The target is a YgjP-like metallopeptidase domain-containing protein from Nautiliaceae, possibly a single domain of it.

Target sequence: MDKIFFNGIEIKYKIIKKPIKHIYLRIYDSHVEVSANRFVSNDYIKKFILKHIDHIIERQKSVNYYYLFGKKYIKNGIDEKDIYKNKLPEVILPILYKYSNKMNLHPSKISFRFNKTRWGSCSYKNSISFNYYLAKLPVELIEYVVVHELAHIKHKNHGKDFWALVEEYLPDVRERRKNLRKFEKVI

Starting minibinder sequence: MDDFVISAEEFRYAQKVVEEAMEIYKKTGSLEKVRDFVKKEAEKGLKEFGQKKFVEIMYNFVLAMLKKQ

Computed backbone of the complex, before any changes:
């Protein structure tokens, strides 16, 4: 894979020759692909990449980062799923201990998994499941999810009694819910 | 599909270890004595429950709770 340097930044690229009329640019996490016909010179392709360099850098910057406890980090070749699997239990279990005791509500089982649709769940048998992607969130939002799932041990729906219970232990629950909506897109 | 599961028994055991570790620290002020206690309890928990990740989590759990002291 070839390289271009621009202001100390390395751009890796691959040239794909196709019988096409125009030049097409695809931006991946660690490289770009330029599709062009065989008559387009390599020098022209390099100039084309440099012409779009700001767009490439901005796009790759956003795909090269991950969130951990509300802070942004560079991936740098790391699979962030491994980080979440290691870090979430270390943070969430002390929180669960605290609120399980305060609320006197005790799960029958605690499990962890990656989930694309929910931060957590509580079964009718009081088995609580936590999404590893919780590790992306600021700790105060993780705390809210813990209290939310614990409250389901006592109230199985989101009625007034459920929210009254959550608010008893988290008086700012409305603000935490609002902030959590901002992170639903990162699942 | 669940990746990591902690039973109610495992979690209750970890809670008791945390409570005793905090008592040891209150009485002795010695982090070394707490670490020795937790290490022994982690070995017992590994034999009882057979889950290495639980042992690591329990150890880190105790340390996190002591930092709040």
């Amino acid at each position: 894979m070839d390289k271009i340097f621009f202001n100390g930044i390395e751009i890796k690229y691959k040239i794909i020759k196709k019988p096409i009329k125009h030049i097409y640019l695809r931006i991946y996490d660690s490289h770009v692909e330029v599709s062009a016909n065989r008559f387009v010179s390599n020098d022209y392709i390099k100039k084309f990449i440099l012409k779009h360099i700001d767009h490439i850098i901005e796009r790759q910057k956003s795909v090269n980062y991950y969130y951990l406890f509300g802070k942004k980090y560079i991936k740098n070749g790391i699979d962030e799923k491994d980080i979440y699997k290691n870090k979430l239990p270390e943070v969430i279990l002390p929180i669960l201990y605290k609120y399980s005791n305060k609320m006197n509500l005790h799960p029958s089982k605690i499990s962890f998994r990656f989930n694309k649709t929910r931060w957590g769940s509580c079964s009718y048998k009081n088995s609580i499941s936590f999404n590893y992607y919780l590790a992306k969130l600021p700790v105060e939002l993780i705390e809210y999810v813990v209290v939310h799932e614990l409250a389901h041990i006592k109230h199985k729906n989101h009625g007034k009694d459920f929210w009254a219970l959550v608010e008893e232990y988290l008086p700012d629950v409305r603000e935490r819910r609002k902030n959590l909506r901002k992170f639903e897109k990162v699942i | 599909m669940d990746d990591f599961v902690i039973s109610a028994e495992e979690f209750r055991y970890a809670q008791k270890v945390v409570e005793e570790a905090m008592e040891i620290y209150k009485k002795t002020g010695s982090l070394e004595k707490v670490r020795d206690f937790v290490k022994k309890e982690a070995e017992k928990g590994l034999k009882e429950f057979g889950q290495k990740k639980f042992v690591e989590i329990m150890y880190n759990f105790v340390l996190a709770m002591l930092k709040k002291q």

All structures and outcomes described here are computed predictions, unverified by measurement.

## Val5→Glu and Phe11→Lys

Val5, in the binder's strand, rests against target Lys109. Phe11, in its first helix, lies among target Leu93, Leu96, Tyr97 and Ile110. For this variant, binding probably deteriorates sharply, and the starting sequence remains the working design. No reliable pose emerges. Placing a charged lysine among nonpolar side chains is a likely cause, although Glu5 may contribute.

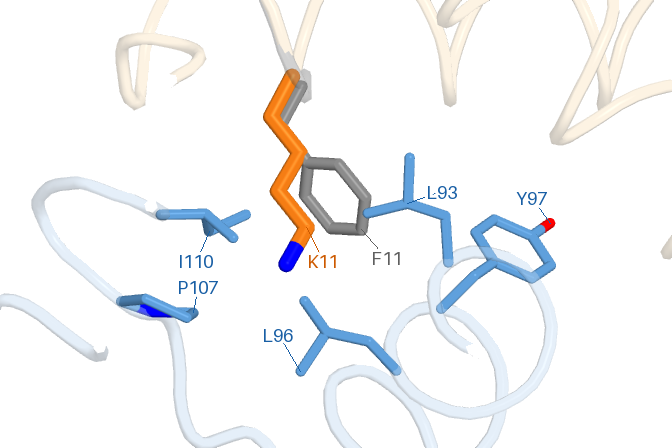
Phe11→Lys laid onto the earlier pose near target Leu93, Leu96, Tyr97, Pro107 and Ile110, with the old side chain gray, the new one orange and target residues blue. The close-ups each come from a single predicted structure, whose polar contacts are dashed; the description keeps to bonds found in a majority of the models.

## Ile6→Tyr

Binder Ile6 touches target Leu93 and forms a backbone hydrogen bond with target Ile110. Owing to this edit, the complex is predicted to weaken greatly, and the variant is dropped. Its pose is uncertain. The bulky ring may not fit where the two backbones pair.

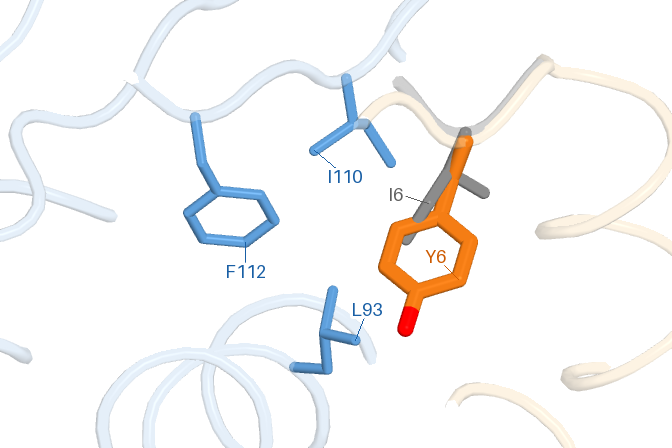
Ile6→Tyr with target Leu93, Ile110 and Phe112.

## Ile57→Phe

Ile57, in the binder's third helix, contacts target Pro89 and Leu93. The binder with Phe57 should bind more avidly, and it becomes the working design.

The ring contacts Leu93 and the pose shifts. Binder Glu19 now lies against target Tyr97 and hydrogen-bonds to it. Binder Asp2 leaves target Ser111 and takes over from Asp3 the salt bridge to target Lys85. The gain may come from this resettling as much as from the ring itself.

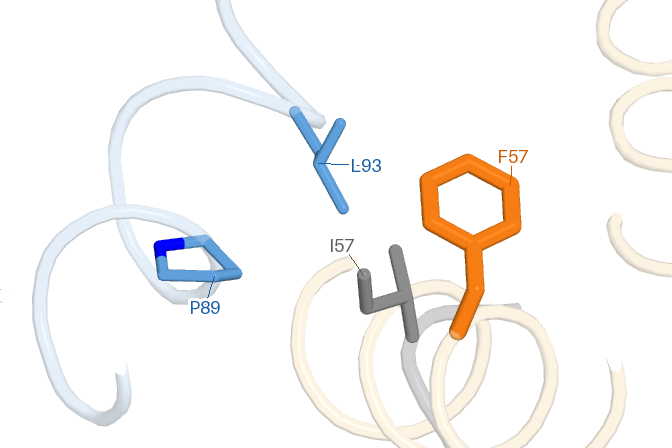
Ile57→Phe with target Pro89 and Leu93.

## Gln15→Leu

Gln15, in the binder's first helix, leans on target Tyr97. For this variant, binding probably deteriorates markedly, so glutamine stays. Leucine still reaches Tyr97, but binder Asp2 loses its salt bridge to target Lys85. The site may prefer a polar amide, though the local contacts do not explain so large a change.

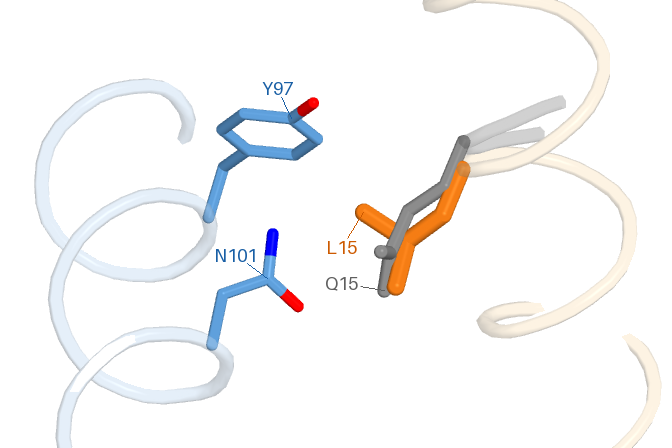
Gln15→Leu with target Tyr97 and Asn101.

## Asp3→Glu

Asp3, in the loop before the binder's strand, only grazes target Phe112 and Arg113. Owing to this edit, the complex is expected to strengthen, and Glu3 joins the working design. Glutamate settles against target Ser111 and Arg113. Its extra methylene probably supplies the reach, while keeping a negative charge near the arginine.

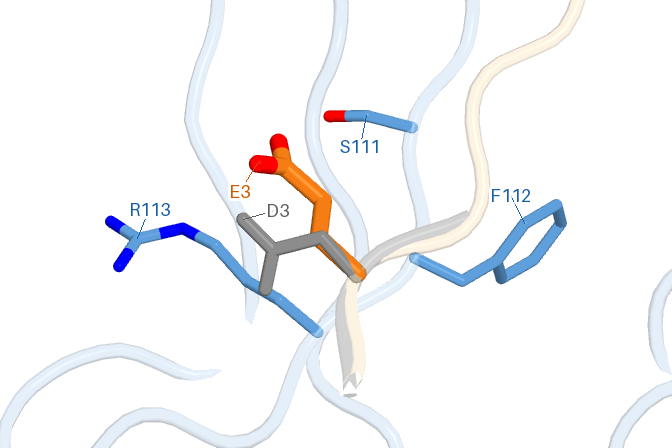
Asp3→Glu with target Ser111, Phe112 and Arg113.

## Val18→Thr

Val18, in the binder's first helix, has no lasting target contact in the working design. The binder with Thr18 should bind far less avidly, and the edit is discarded.

Threonine also stays clear of the target. Binder Phe11 gains contact with target Tyr97, while Glu19 no longer lies against that ring. The effect is presumably indirect: a hydroxyl in place of a methyl may unsettle the binder's own packing.

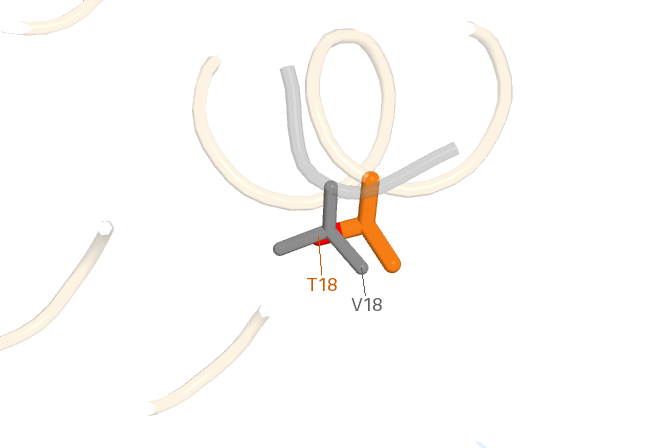
Val18→Thr, with no target residue close enough to be drawn.

## Phe61→Leu and Met65→Lys

Both positions lie in the binder's third helix, where Phe61 touches target Leu93 and Tyr97, and Met65 touches target Pro94 and Tyr97. For this variant, binding probably deteriorates steeply, and neither edit is kept.

Leu61 meets only Pro94, and Lys65 hardly reaches Tyr97. Binder Glu19 loses its hold on Tyr97 and Glu3 leaves target Arg113, although Phe4, Ile6 and Phe11 gain contacts. A smaller side chain and a new charge plausibly make a poorer cover for this nonpolar surface.

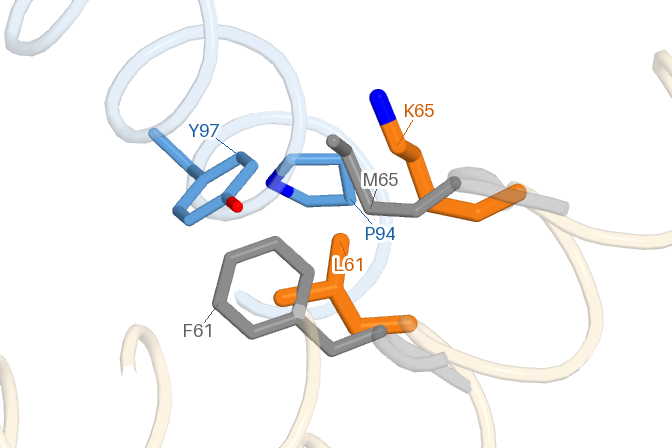
Phe61→Leu and Met65→Lys near target Pro94 and Tyr97, with the old binder laid onto the new pose.

## Ala8→Ile and Phe61→Ile

Ala8, early in the binder's first helix, sits against target Ser108, and their backbones share a hydrogen bond. Binder Phe61 spans target Leu93 and Tyr97. Owing to these edits, the complex is predicted to weaken severely, so both are set aside.

Ile8 touches Ser108 without the hydrogen bond, perhaps because its branched side chain holds the backbones apart. Ile61 trades Tyr97 for target Pro94, and binder Ala64 loses target Glu90 and Pro94. Either edit could be responsible.

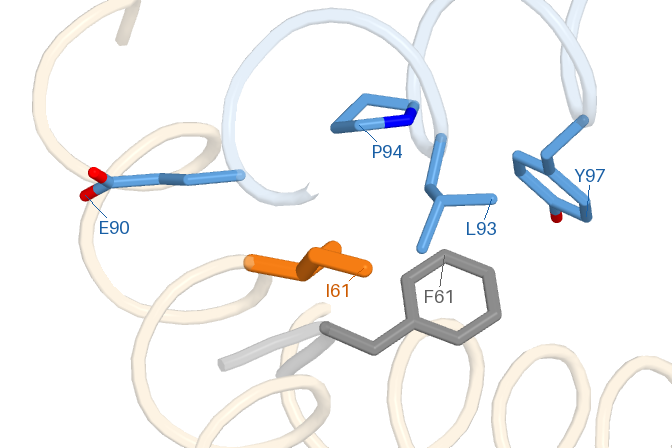
Phe61→Ile with target Glu90, Leu93, Pro94 and Tyr97.

## Phe4→Tyr and Met65→Phe

Phe4, in the binder's strand, lies against target Phe112 and pairs with its backbone. Binder Met65 covers target Pro94 and Tyr97. The binder with both edits should bind much less avidly, and the working design stands.

Both new residues keep their predecessors' contacts. Elsewhere, binder Gln15 gains a hydrogen bond to target Asn101, but Glu19 loses Tyr97 and Ala64 loses target Glu90. A rigid ring at 65 may displace its neighbours, or the hydroxyl at 4 may fit poorly.

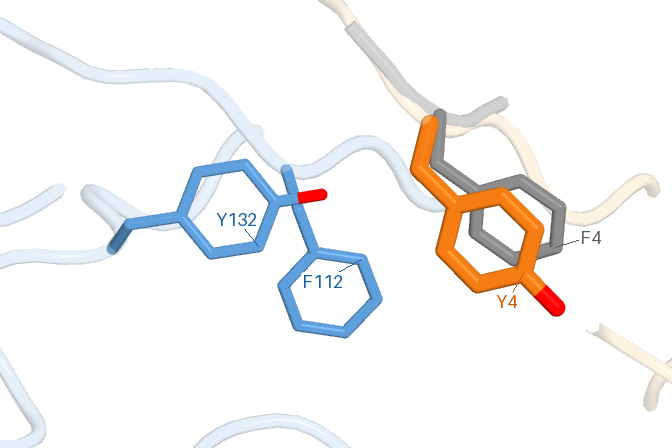
Phe4→Tyr with target Phe112 and Tyr132.

## Phe4→Leu

This edit changes binder Phe4, the partner of target Phe112, on its own. For this variant, binding probably persists about unchanged, and the working design keeps phenylalanine. Leucine preserves both the backbone hydrogen bond and the contact with Phe112, suggesting that a nonpolar side chain suffices without being aromatic.

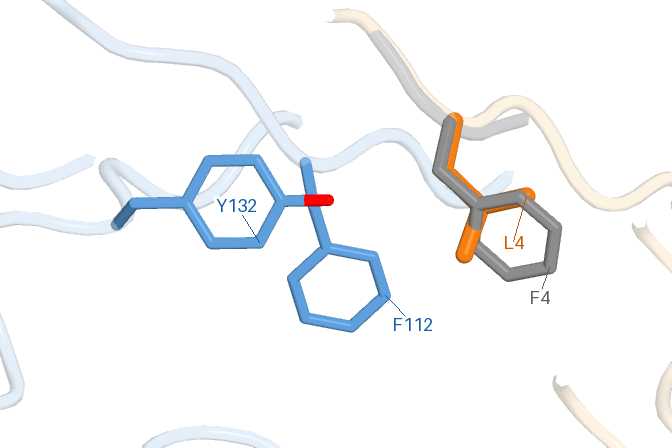
Phe4→Leu with target Phe112 and Tyr132.

## Glu19→Trp and Phe61→Leu

Binder Glu19 rests on target Tyr97 and hydrogen-bonds to it, while binder Phe61 touches that tyrosine and target Leu93. Owing to these edits, the complex is expected to weaken greatly, and neither is retained.

Trp19 merely brushes Tyr97 and lacks the hydrogen bond, probably because an indole cannot replace a carboxylate as an acceptor. Leu61 reaches target Pro94 and Tyr97 but misses Leu93. Each aliphatic replacement at 61 so far loses one of the ring's partners, though always alongside another edit.

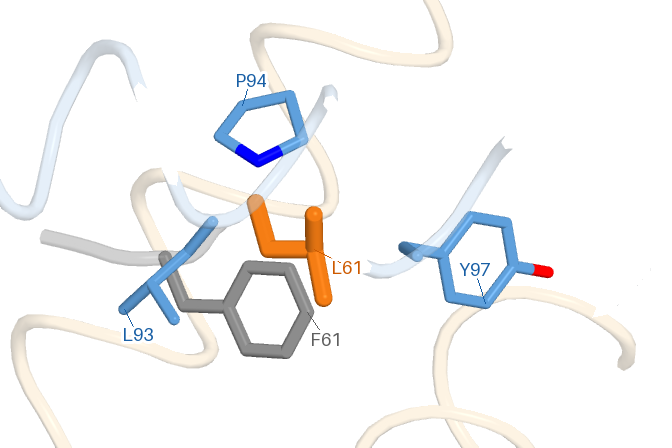
Phe61→Leu with target Leu93, Pro94 and Tyr97.

## Phe57→Trp

Binder Phe57 rests on target Leu93. The binder with Trp57 should bind less avidly, so phenylalanine stays. Tryptophan keeps that contact, and binder Ile6 and Phe11 also reach Leu93, but Ala64 loses target Pro94. Since phenylalanine outperforms both isoleucine and tryptophan in the predictions, the site appears to suit a ring of moderate size.

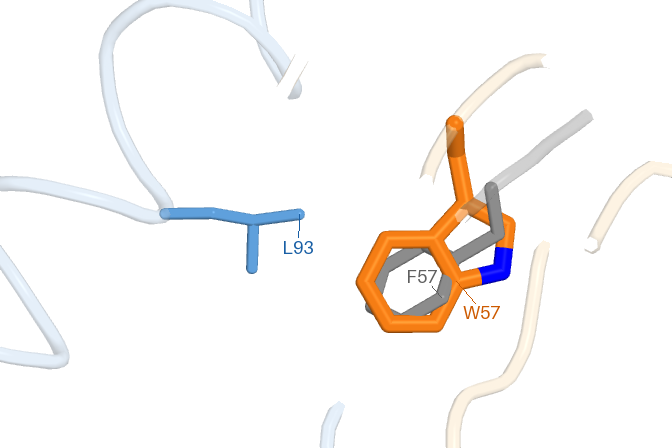
Phe57→Trp with target Leu93.

## Glu3→Met and Ala64→Ile

Binder Glu3 lies against target Ser111 and Arg113. Ala64, in the third helix, sits against target Glu90 and Pro94. For this variant, binding probably deteriorates sharply, and both edits are dropped.

The new residues keep the same partners, while binder Glu19 no longer rests on target Tyr97. The contacts explain little, but losing the charge near Arg113 or crowding the helices at 64 could each be costly.

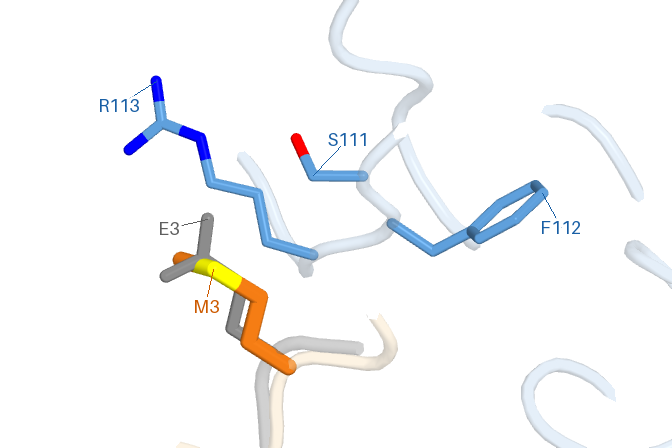
Glu3→Met with target Ser111, Phe112 and Arg113.

## Phe11→Trp and Met22→Ile

In the working design, binder Phe11 touches target Leu96 and Ile110. Met22, further along the same helix, has no persistent target contact. Owing to these edits, the complex is predicted to strengthen, and both enter the working design.

Trp11 spans target Leu93, Leu96, Tyr97 and Ile110, and binder Gln15 gains a hydrogen bond to target Asn101. The broader ring plausibly fills this hydrophobic patch better. Ile22 stays off the target but may act within the binder, so the credit cannot be assigned to either edit.

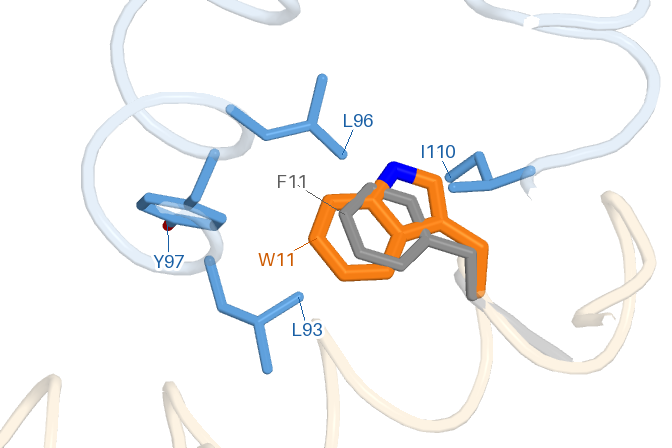
Phe11→Trp with target Leu93, Leu96, Tyr97 and Ile110.

## Ala64→Met

Binder Ala64 fits against target Glu90 and Pro94. The binder with Met64 should bind far less avidly, and alanine is retained. Methionine keeps Glu90 but loses Pro94, while binder Ile6 gains target Leu93. Together with the Ile64 variant, this suggests that the helices approach too closely here for a large side chain.

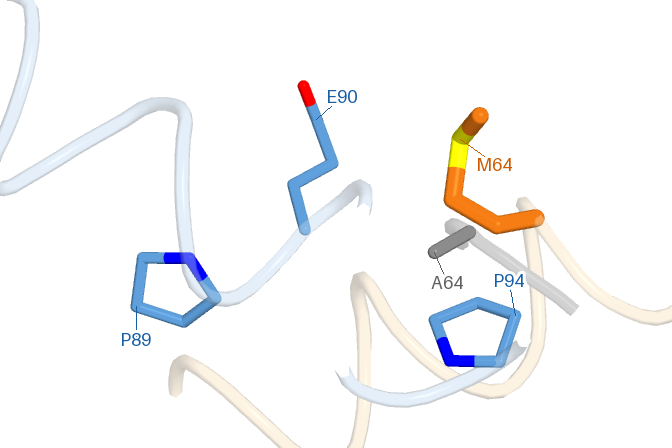
Ala64→Met with target Pro89, Glu90 and Pro94.

## Gln15→Leu beside Trp11

Binder Gln15 now both leans on target Tyr97 and hydrogen-bonds to target Asn101. For the Leu15 variant, binding probably deteriorates markedly, and glutamine stays. Leucine touches Tyr97 but cannot form the hydrogen bond, and binder Trp11 loses Tyr97. The earlier Leu15 variant fares as poorly with no such bond to lose, so that bond is probably only part of glutamine's value.

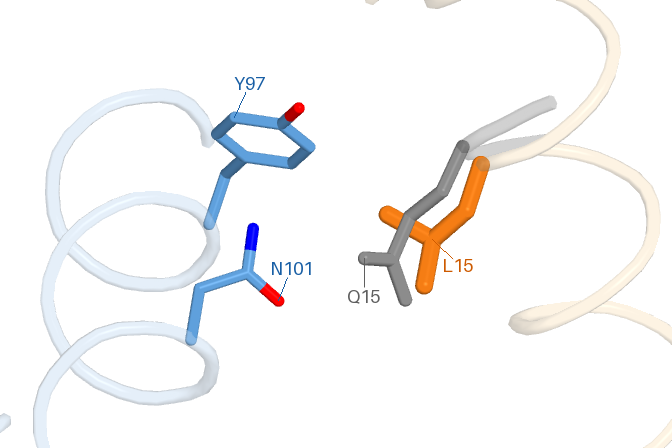
Gln15→Leu with target Tyr97 and Asn101.

## What the predictions favor

The best design overall carries Asp3→Glu, Phe11→Trp, Met22→Ile and Ile57→Phe. It has a confidently modelled interface and is predicted to bind far better than the starting design.

Final sequence: MDEFVISAEEWRYAQKVVEEAIEIYKKTGSLEKVRDFVKKEAEKGLKEFGQKKFVEFMYNFVLAMLKKQ

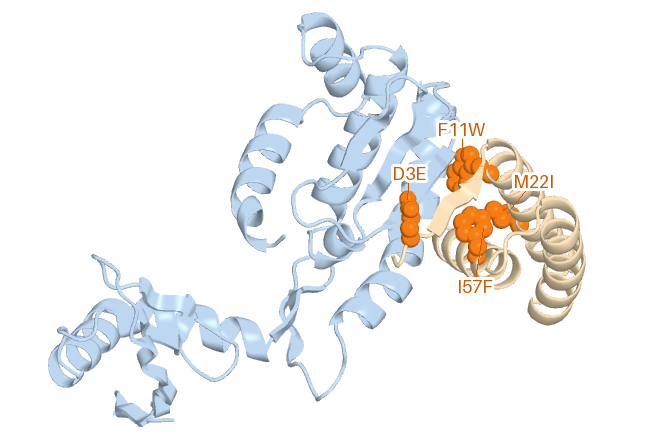
The final complex, with the target pale blue, the binder pale orange and the side chains that differ from the start as orange spheres.

The predictions favor aromatic cover for the target's helical surface around Leu93, Leu96 and Tyr97. In the binder, this means tryptophan at 11 (tested only with Ile22) and phenylalanine at 57 and 61. Beside them, a small Ala64 and a flexible Met65 lie against target Pro94. Polar side chains suit the rim, where binder Gln15 and Glu19 hydrogen-bond to target Asn101 and Tyr97.

Along target residues 108 to 112, the predictions favor backbone pairing through binder positions 4, 6 and 8, with phenylalanine or leucine at 4, isoleucine at 6 and alanine at 8. Acidic binder residues at 2 and 3 suit target Lys85 and Arg113, and glutamate is preferred to aspartate at 3.

The clearest things to avoid in the binder are extra bulk at 6, 57 and 64, leucine at 15 and threonine at 18. Lysine at 11 or 65 and aliphatic residues at 61 are also suspect, on the weaker evidence of paired edits.